Engineer: The target is a cyanobacterial anti-sigma factor antagonist: MNLTMNFQVTVNIDNEIAAIYLSGELTSNTFSEFQEVIEQVSDVNIQKLYLHMEKLTYMSSAGLRVIIFAKQKMGSQVDIYIIGASEMITDTLKKTGFHHSVILQDSI

The starting binder is a nanobody: QVQLQESGGGLVQPGGSLRLSCAASGSIDSIIIMGWYRQPPGKQREWVATITFNGLTSYADSVKGRFAISRDNAKNTVYLQMNDLKPEDTAVYYCNAYADDESSWGQGTQVTVSS

Here is the predicted structure of the unmutated complex.
Amino acid sequence: MNLTMNFQVTVNIDNEIAAIYLSGELTSNTFSEFQEVIEQVSDVNIQKLYLHMEKLTYMSSAGLRVIIFAKQKMGSQVDIYIIGASEMITDTLKKTGFHHSVILQDSI
Amino acid sequence: QVQLQESGGGLVQPGGSLRLSCAASGSIDSIIIMGWYRQPPGKQREWVATITFNGLTSYADSVKGRFAISRDNAKNTVYLQMNDLKPEDTAVYYCNAYADDESSWGQGTQVTVSS
């Protein structure tokens, strides 16, 4: 079976750094899988969280809500990086002012 | 659709205080972020402060320690307490809300800091 659109999230935690890789569309129908990974990561003592969005083609407000949830849950001690997000996604973060609460980068 | 109404602007001397209010109506349950922006005379609109649906607050460096954003959920109102005001704080202050993949803006309220 070939799917034309899939949301996938994977996570790697090493040396107090968590890296989450997002692909596909992050929407009200798919956000819960991302939120479960955020909850898993929040149970670990980390200092940096990388959200890899190089393969993320769309993010709705439901997806942004999960990132906001992550920032509150992990606290001011954890730096959250957003890596390789599309112009549409970065523009949304900038328009809301939330880009001041995370670190936007093209790459690591 | 969210509608926003600012109030509380005015003329104040340097060192003074003002409290801005932003009342939200319409589709308010979908709001995930509200914030304050300002547009100084002849300059681009700039970010001032943000409050998220879950209470996380953030501030521009230029206002940290002087301004405080807060929310009264019962009144669906966000406030900006501005203390130790300086002439460079003179601007039209705009309320913003992000909901349902859209930004909504108020009409703005003028703050003038002048001796």

How does it sit?

Analyst: Mostly against helices. Every structure and outcome here is computed, not measured, and numbering runs sequentially along each chain rather than by an antibody scheme.

The binder's I32, I33, T52, F53 and Y98 cover a largely hydrophobic patch around the target's L64, R65, I68, T92, T96 and F98. Binder W47 rests on target H100, and L56 on target K71. Hydrogen bonds join binder N54 to target Q72, S58 to target S101, and Y37 and D101 to the target's backbone at K95 and S61, respectively.

Engineer: What verdict would you give Y98→M for binding the target?

Analyst: Unfavourable; predicted binding goes down. In CDR3, the tyrosine spans the target's L64, T92 and T96, while methionine reaches only T96. Binder T50 gains a hydrogen bond to the T96 backbone, but that apparently cannot replace the broad ring.

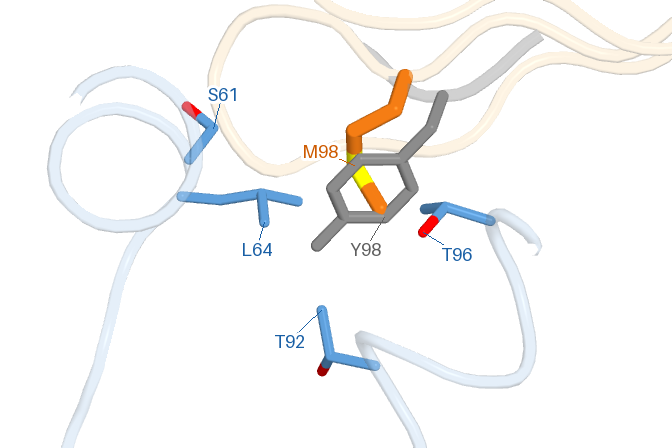
Y98→M by the target's S61, L64, T92 and T96, with the old side chain gray, the new one orange and target residues blue. In every panel, a dashed line is a polar contact in that particular model; only those that persist from model to model count as bonds in the text.

Engineer: Does I31→D improve binding, or is it a liability?

Analyst: It's a severe predicted liability, leaving no reliable pose. The CDR1 isoleucine only grazes the target's R65, so contacts don't explain this. An acid near arginine sounds attractive, but the loop's shape may depend on the isoleucine.

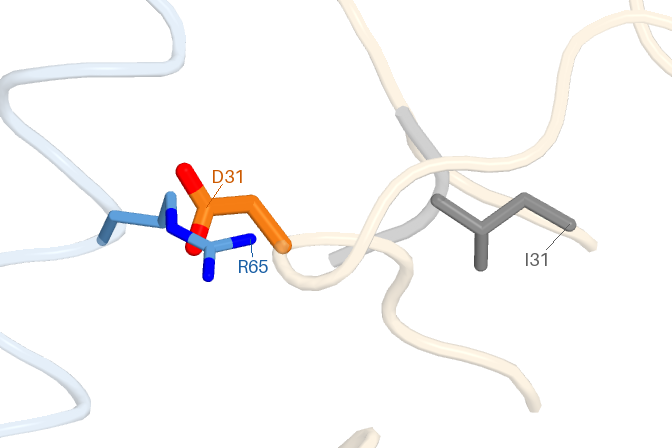
I31→D near the target's R65, with the mutant laid onto the earlier design's pose.

Engineer: So if I introduce N54→S/S103→R, does binding go down?

Analyst: Yes, it drops in the prediction. In CDR2, serine keeps its backbone hydrogen bond and packing with the target's Q72 but loses asparagine's side-chain bond. In CDR3, arginine lies against the target's K95 and bonds to its backbone, where S103 hardly reached. The lost bond or the neighbouring positive charges could be responsible.

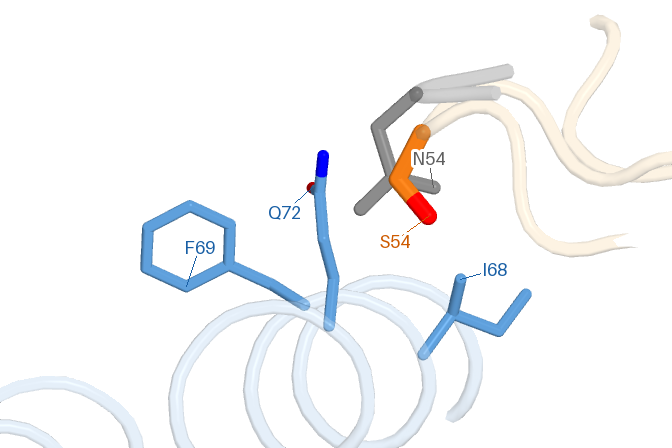
N54→S beside the target's I68, F69 and Q72.

Engineer: Verdict on I32→L/T57→I?

Analyst: Predicted to be beneficial, and the pair becomes the running best. Leucine in CDR1 meets the same target residues as isoleucine, S61, L64 and R65, while position 57 in CDR2 has no lasting contact either way. Leucine's branching may fit better, but the contacts don't assign the credit. In this design, N54 bonds to the target's I68 backbone, and L56 also reaches target Q72.

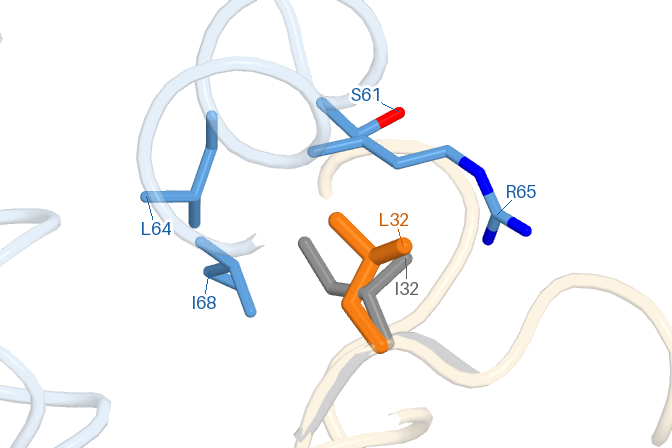
I32→L among the target's S61, L64, R65 and I68.

Engineer: Quick sanity check on L56→E/Y98→S: gain, loss, or wash?

Analyst: A large predicted loss, with no dependable pose. L56 lay along the target's K71 and Q72, and Y98 covered its L64, T92 and T96. Both swaps remove hydrophobic surface, and the earlier methionine result makes position 98 a plausible contributor.

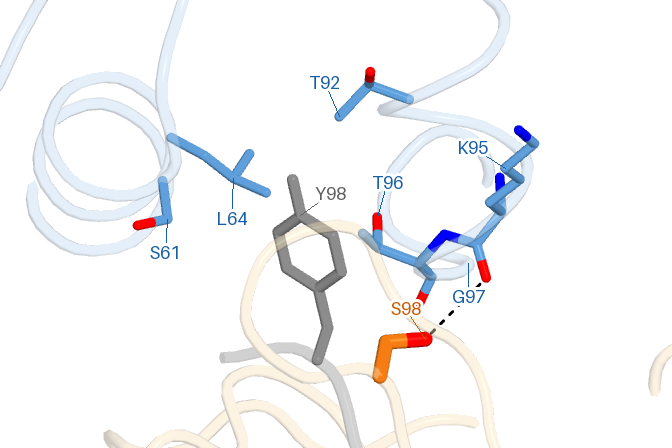
Y98→S facing the target's S61, L64, T92, K95, T96 and G97.

Engineer: Does L32→I/N54→Y give this binder better affinity for the target than the running best has?

Analyst: No, much poorer predicted affinity. The restored isoleucine trades the target's S61 for I68. Tyrosine lies against target F69 and Q72 but gives up the hydrogen bond to the I68 backbone. Either mutation could contribute.

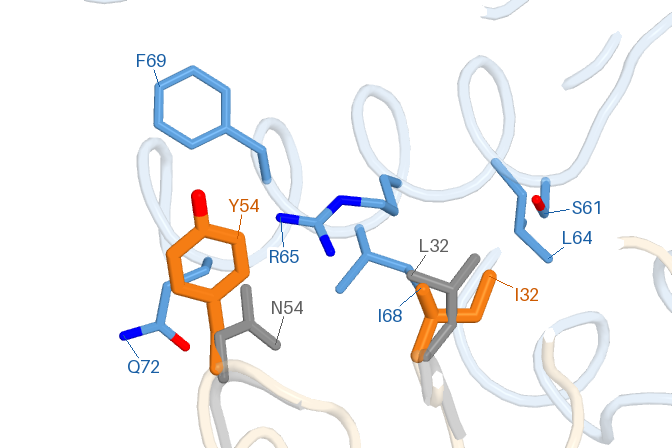
L32→I/N54→Y along the target's S61, L64, R65, I68, F69 and Q72.

Engineer: What verdict would you give T50→I/N54→M?

Analyst: Neutral; predicted binding is flat, and the running best stays. In CDR2, T50 skims the target's T96 and G97, whereas isoleucine settles against G97. Methionine loses the bond to the target's I68 backbone but spreads over I68, F69 and Q72. Added packing may offset that bond, which is evidently not indispensable.

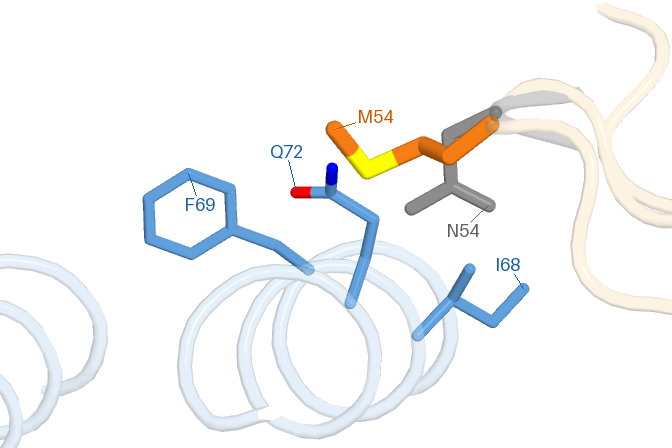
N54→M against the target's I68, F69 and Q72.

Engineer: Does N54→I/D101→E improve binding, or is it a liability?

Analyst: It's a major liability in the model. Isoleucine touches only the target's Q72, with neither asparagine's bond nor methionine's reach. Glutamate in CDR3 keeps aspartate's contacts with target S60 and the S61 backbone and adds a bond to the S61 side chain. Binder Y98 shifts from target T92 to K95. Position 54 looks the likelier cause, though this pair alone can't show it.

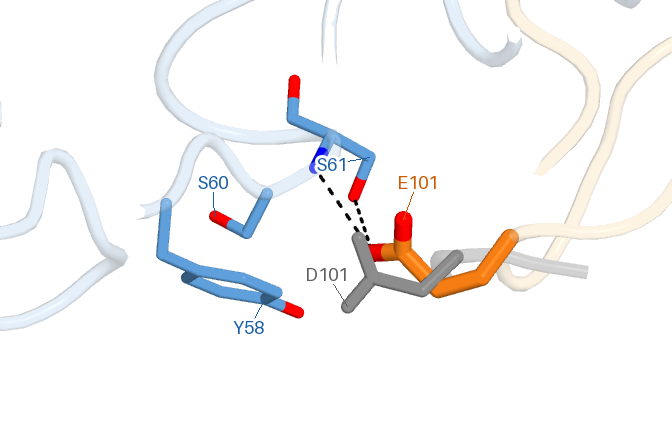
D101→E next to the target's Y58, S60 and S61.

Engineer: So if I introduce L32→F, does binding go down?

Analyst: Yes, the prediction drops sharply. Phenylalanine keeps leucine's contacts and adds the target's I68, and binder N54 gains a bond to target Q72. But Y98 leaves target L64 and T92, and D101 leaves target S60. The bigger ring probably pushes CDR3 out of position.

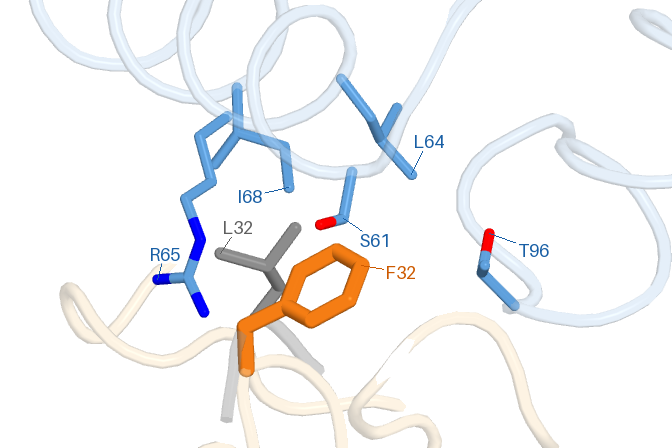
L32→F amid the target's S61, L64, R65, I68 and T96.

Engineer: Verdict on D101→Y?

Analyst: Strongly detrimental, as modelled. Tyrosine keeps the bond to the target's S61 backbone but no longer rests on S60. Binder Y98 loses target L64, while it and S103 pick up target K95. A bulky ring seems to suit this small polar site poorly.

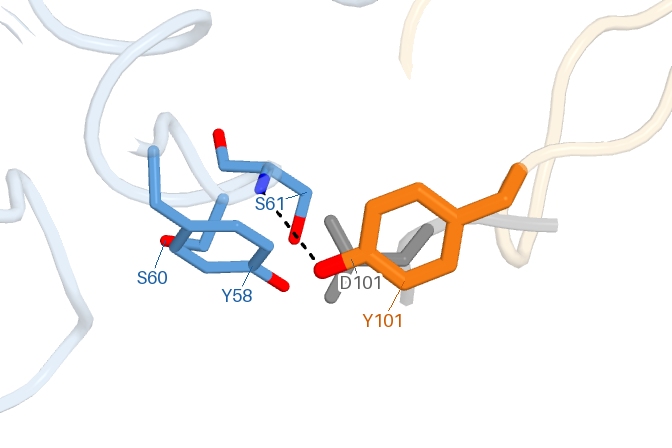
D101→Y by the target's Y58, S60 and S61.

Engineer: Quick sanity check on T50→N/F53→D: gain, loss, or wash?

Analyst: A heavy predicted loss. Asparagine turns a glancing contact into a hydrogen bond with the target's G97 backbone. Aspartate forms a salt bridge with target R65, replacing the CDR2 ring that covered R65 and I68. Binder L32 gains target I68, but Y98 loses L64 and T92. Exposed polar pairs compete with water, so they may not repay the lost packing, although neither mutation is isolated.

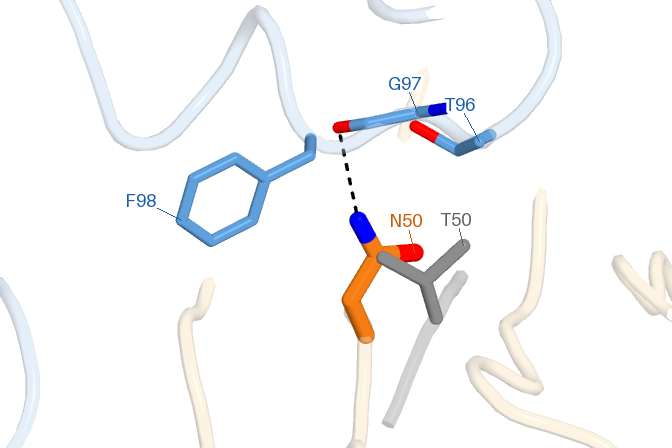
T50→N near the target's T96, G97 and F98.

Engineer: Does L32→S give better affinity than the running best has?

Analyst: No, poorer computed affinity. Serine and the backbone of binder I31 hydrogen-bond to the target's R65, but leucine's packing on S61, L64 and R65 disappears, and binder D101 loses target S60. With phenylalanine also losing, this site seems to want a medium-sized aliphatic group.

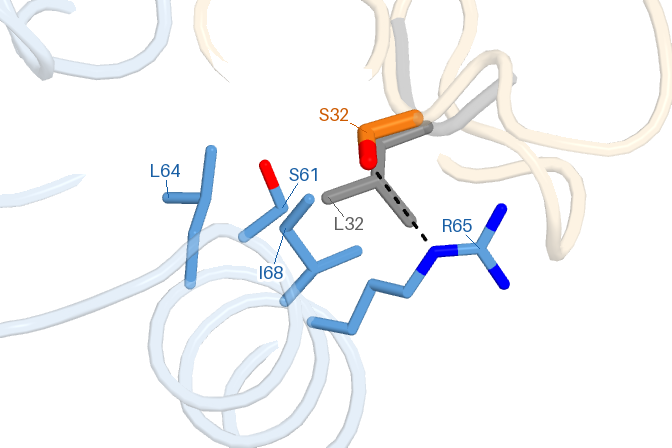
L32→S facing the target's S61, L64, R65 and I68.

Engineer: What verdict would you give Y98→K?

Analyst: Very unfavourable in the prediction, with no trustworthy pose. Lysine replaces the ring over the target's L64, T92 and T96 with a flexible, charged chain, close to target K95. Like methionine and serine, it probably cannot cover that patch, and its charge may add a penalty.

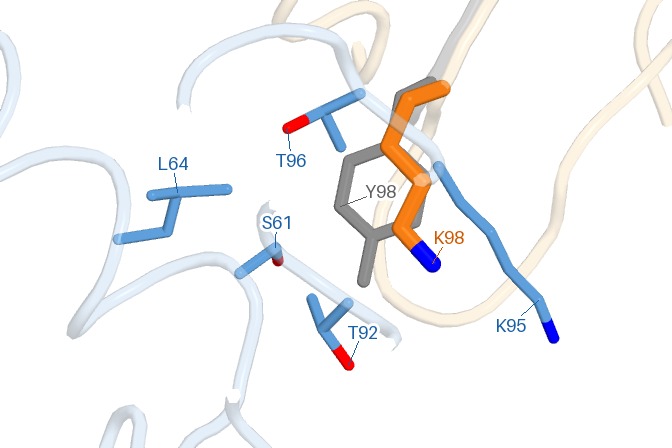
Y98→K by the target's S61, L64, T92, K95 and T96.

Engineer: Does D100→I improve binding, or is it a liability?

Analyst: It's a large predicted liability. This CDR3 aspartate only brushes the target's S61, and isoleucine makes no consistent contact. That doesn't explain the drop; perhaps aspartate supports the loop's turn.

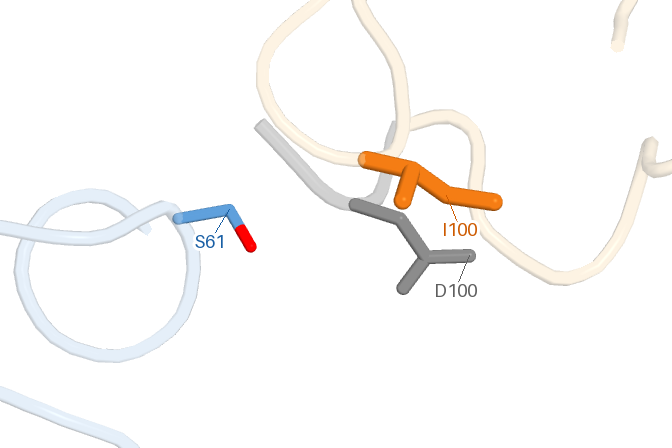
D100→I near the target's S61.

Engineer: So if I introduce L56→F, does binding go down?

Analyst: Yes, modelled binding drops. The CDR2 ring keeps the target's K71 and Q72, reaches S76, and its backbone bonds to Q72. Binder L32 and S103 gain target I68 and K95, respectively, but Y98 loses target T92 and D101 loses S60. Extra bulk at this edge may tilt the binder.

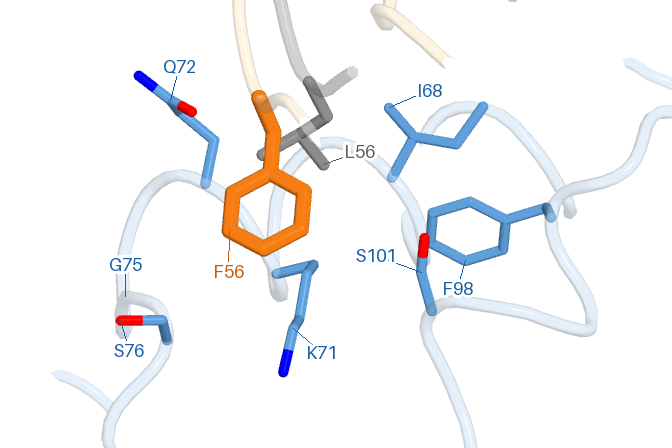
L56→F among the target's I68, K71, Q72, G75, S76, F98 and S101.

Engineer: Verdict on D101→E alone?

Analyst: Neutral in the model, so it isn't kept. Glutamate preserves the contacts with the target's S60 and S61 backbone, adding packing and a side-chain bond at S61, while binder Y98 loses target T92. Either acid appears to fit, which points to N54→I as the trouble in the earlier pair.

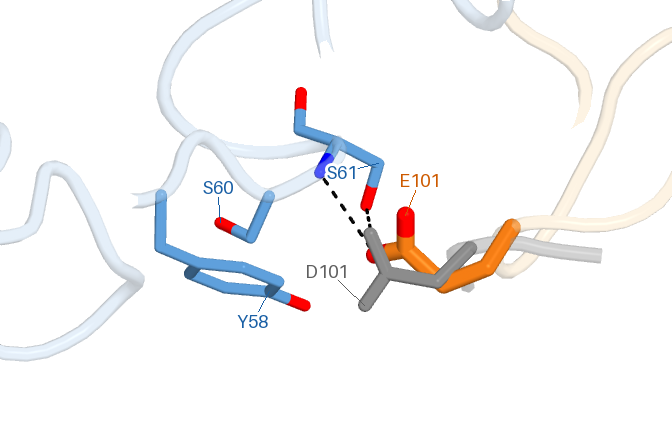
D101→E beside the target's Y58, S60 and S61.

Engineer: Quick sanity check on S58→K: gain, loss, or wash?

Analyst: A predicted gain, and the new running best. This CDR2 lysine gives up serine's hydrogen bond to the target's S101 and only grazes H100 and S101. Elsewhere, binder N54 gains a bond to target Q72, and Y98 reaches target K95. The benefit may be indirect, since the lysine's own contacts don't account for it.

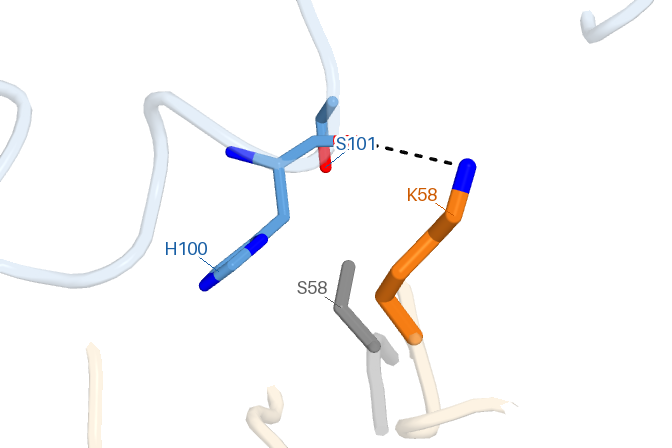
S58→K near the target's H100 and S101.

Engineer: Does S103→L give better affinity than the running best has?

Analyst: Yes, better predicted affinity, so it is carried forward. Serine scarcely meets the target's K95, while leucine lies against it, and binder Y98 gives up that contact. Lysine's hydrocarbon stem plausibly suits a nonpolar partner. Arginine reached it too, in a losing pair, but brought a like charge.

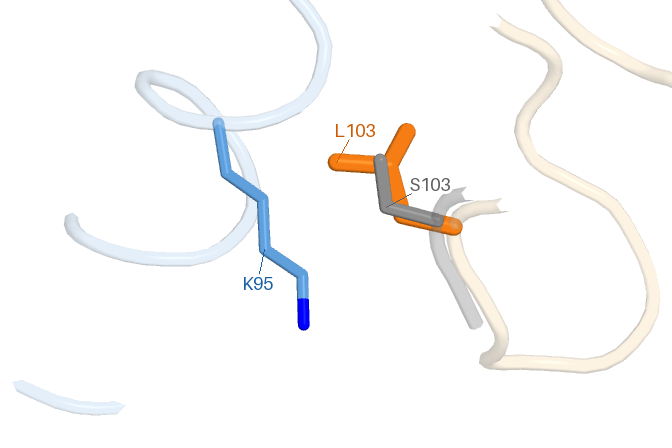
S103→L against the target's K95.

Engineer: Which design is best overall?

Analyst: The one carrying I32→L/T57→I/S58→K/S103→L, predicted to be far better than the start and to have a confident interface: QVQLQESGGGLVQPGGSLRLSCAASGSIDSILIMGWYRQPPGKQREWVATITFNGLIKYADSVKGRFAISRDNAKNTVYLQMNDLKPEDTAVYYCNAYADDELSWGQGTQVTVSS

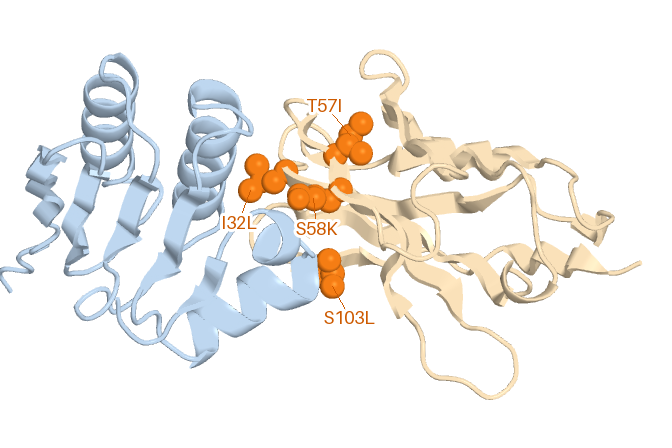
The final complex, with the target pale blue, the binder pale orange and side chains that differ from the start as orange spheres.

Engineer: What does this target want from a binder?

Analyst: The predictions favor well-fitted hydrophobic coverage of its helices. That means tyrosine at binder 98 over the target's L64, T92 and T96, and leucine at 32 against its S61, L64 and R65. Binder I33, T52 and F53 surround target I68, and W47 meets target H100, though none of these was varied alone.

At the edges, they favor leucine at 56 along the target's K71 and Q72, leucine at 103 on its K95, lysine at 58, and either acid at 101 by its S60 and S61. Binder position 54 suits asparagine's hydrogen bonds, with methionine tolerated alongside T50→I.

They disfavor aromatic bulk at 32, 56 and 101, trading central packing for polar contacts, and the swaps I31→D and D100→I, even though those residues hardly meet the target. Extra contacts alone don't raise predicted binding, and several mutants that add them while dislodging CDR3 fare worse.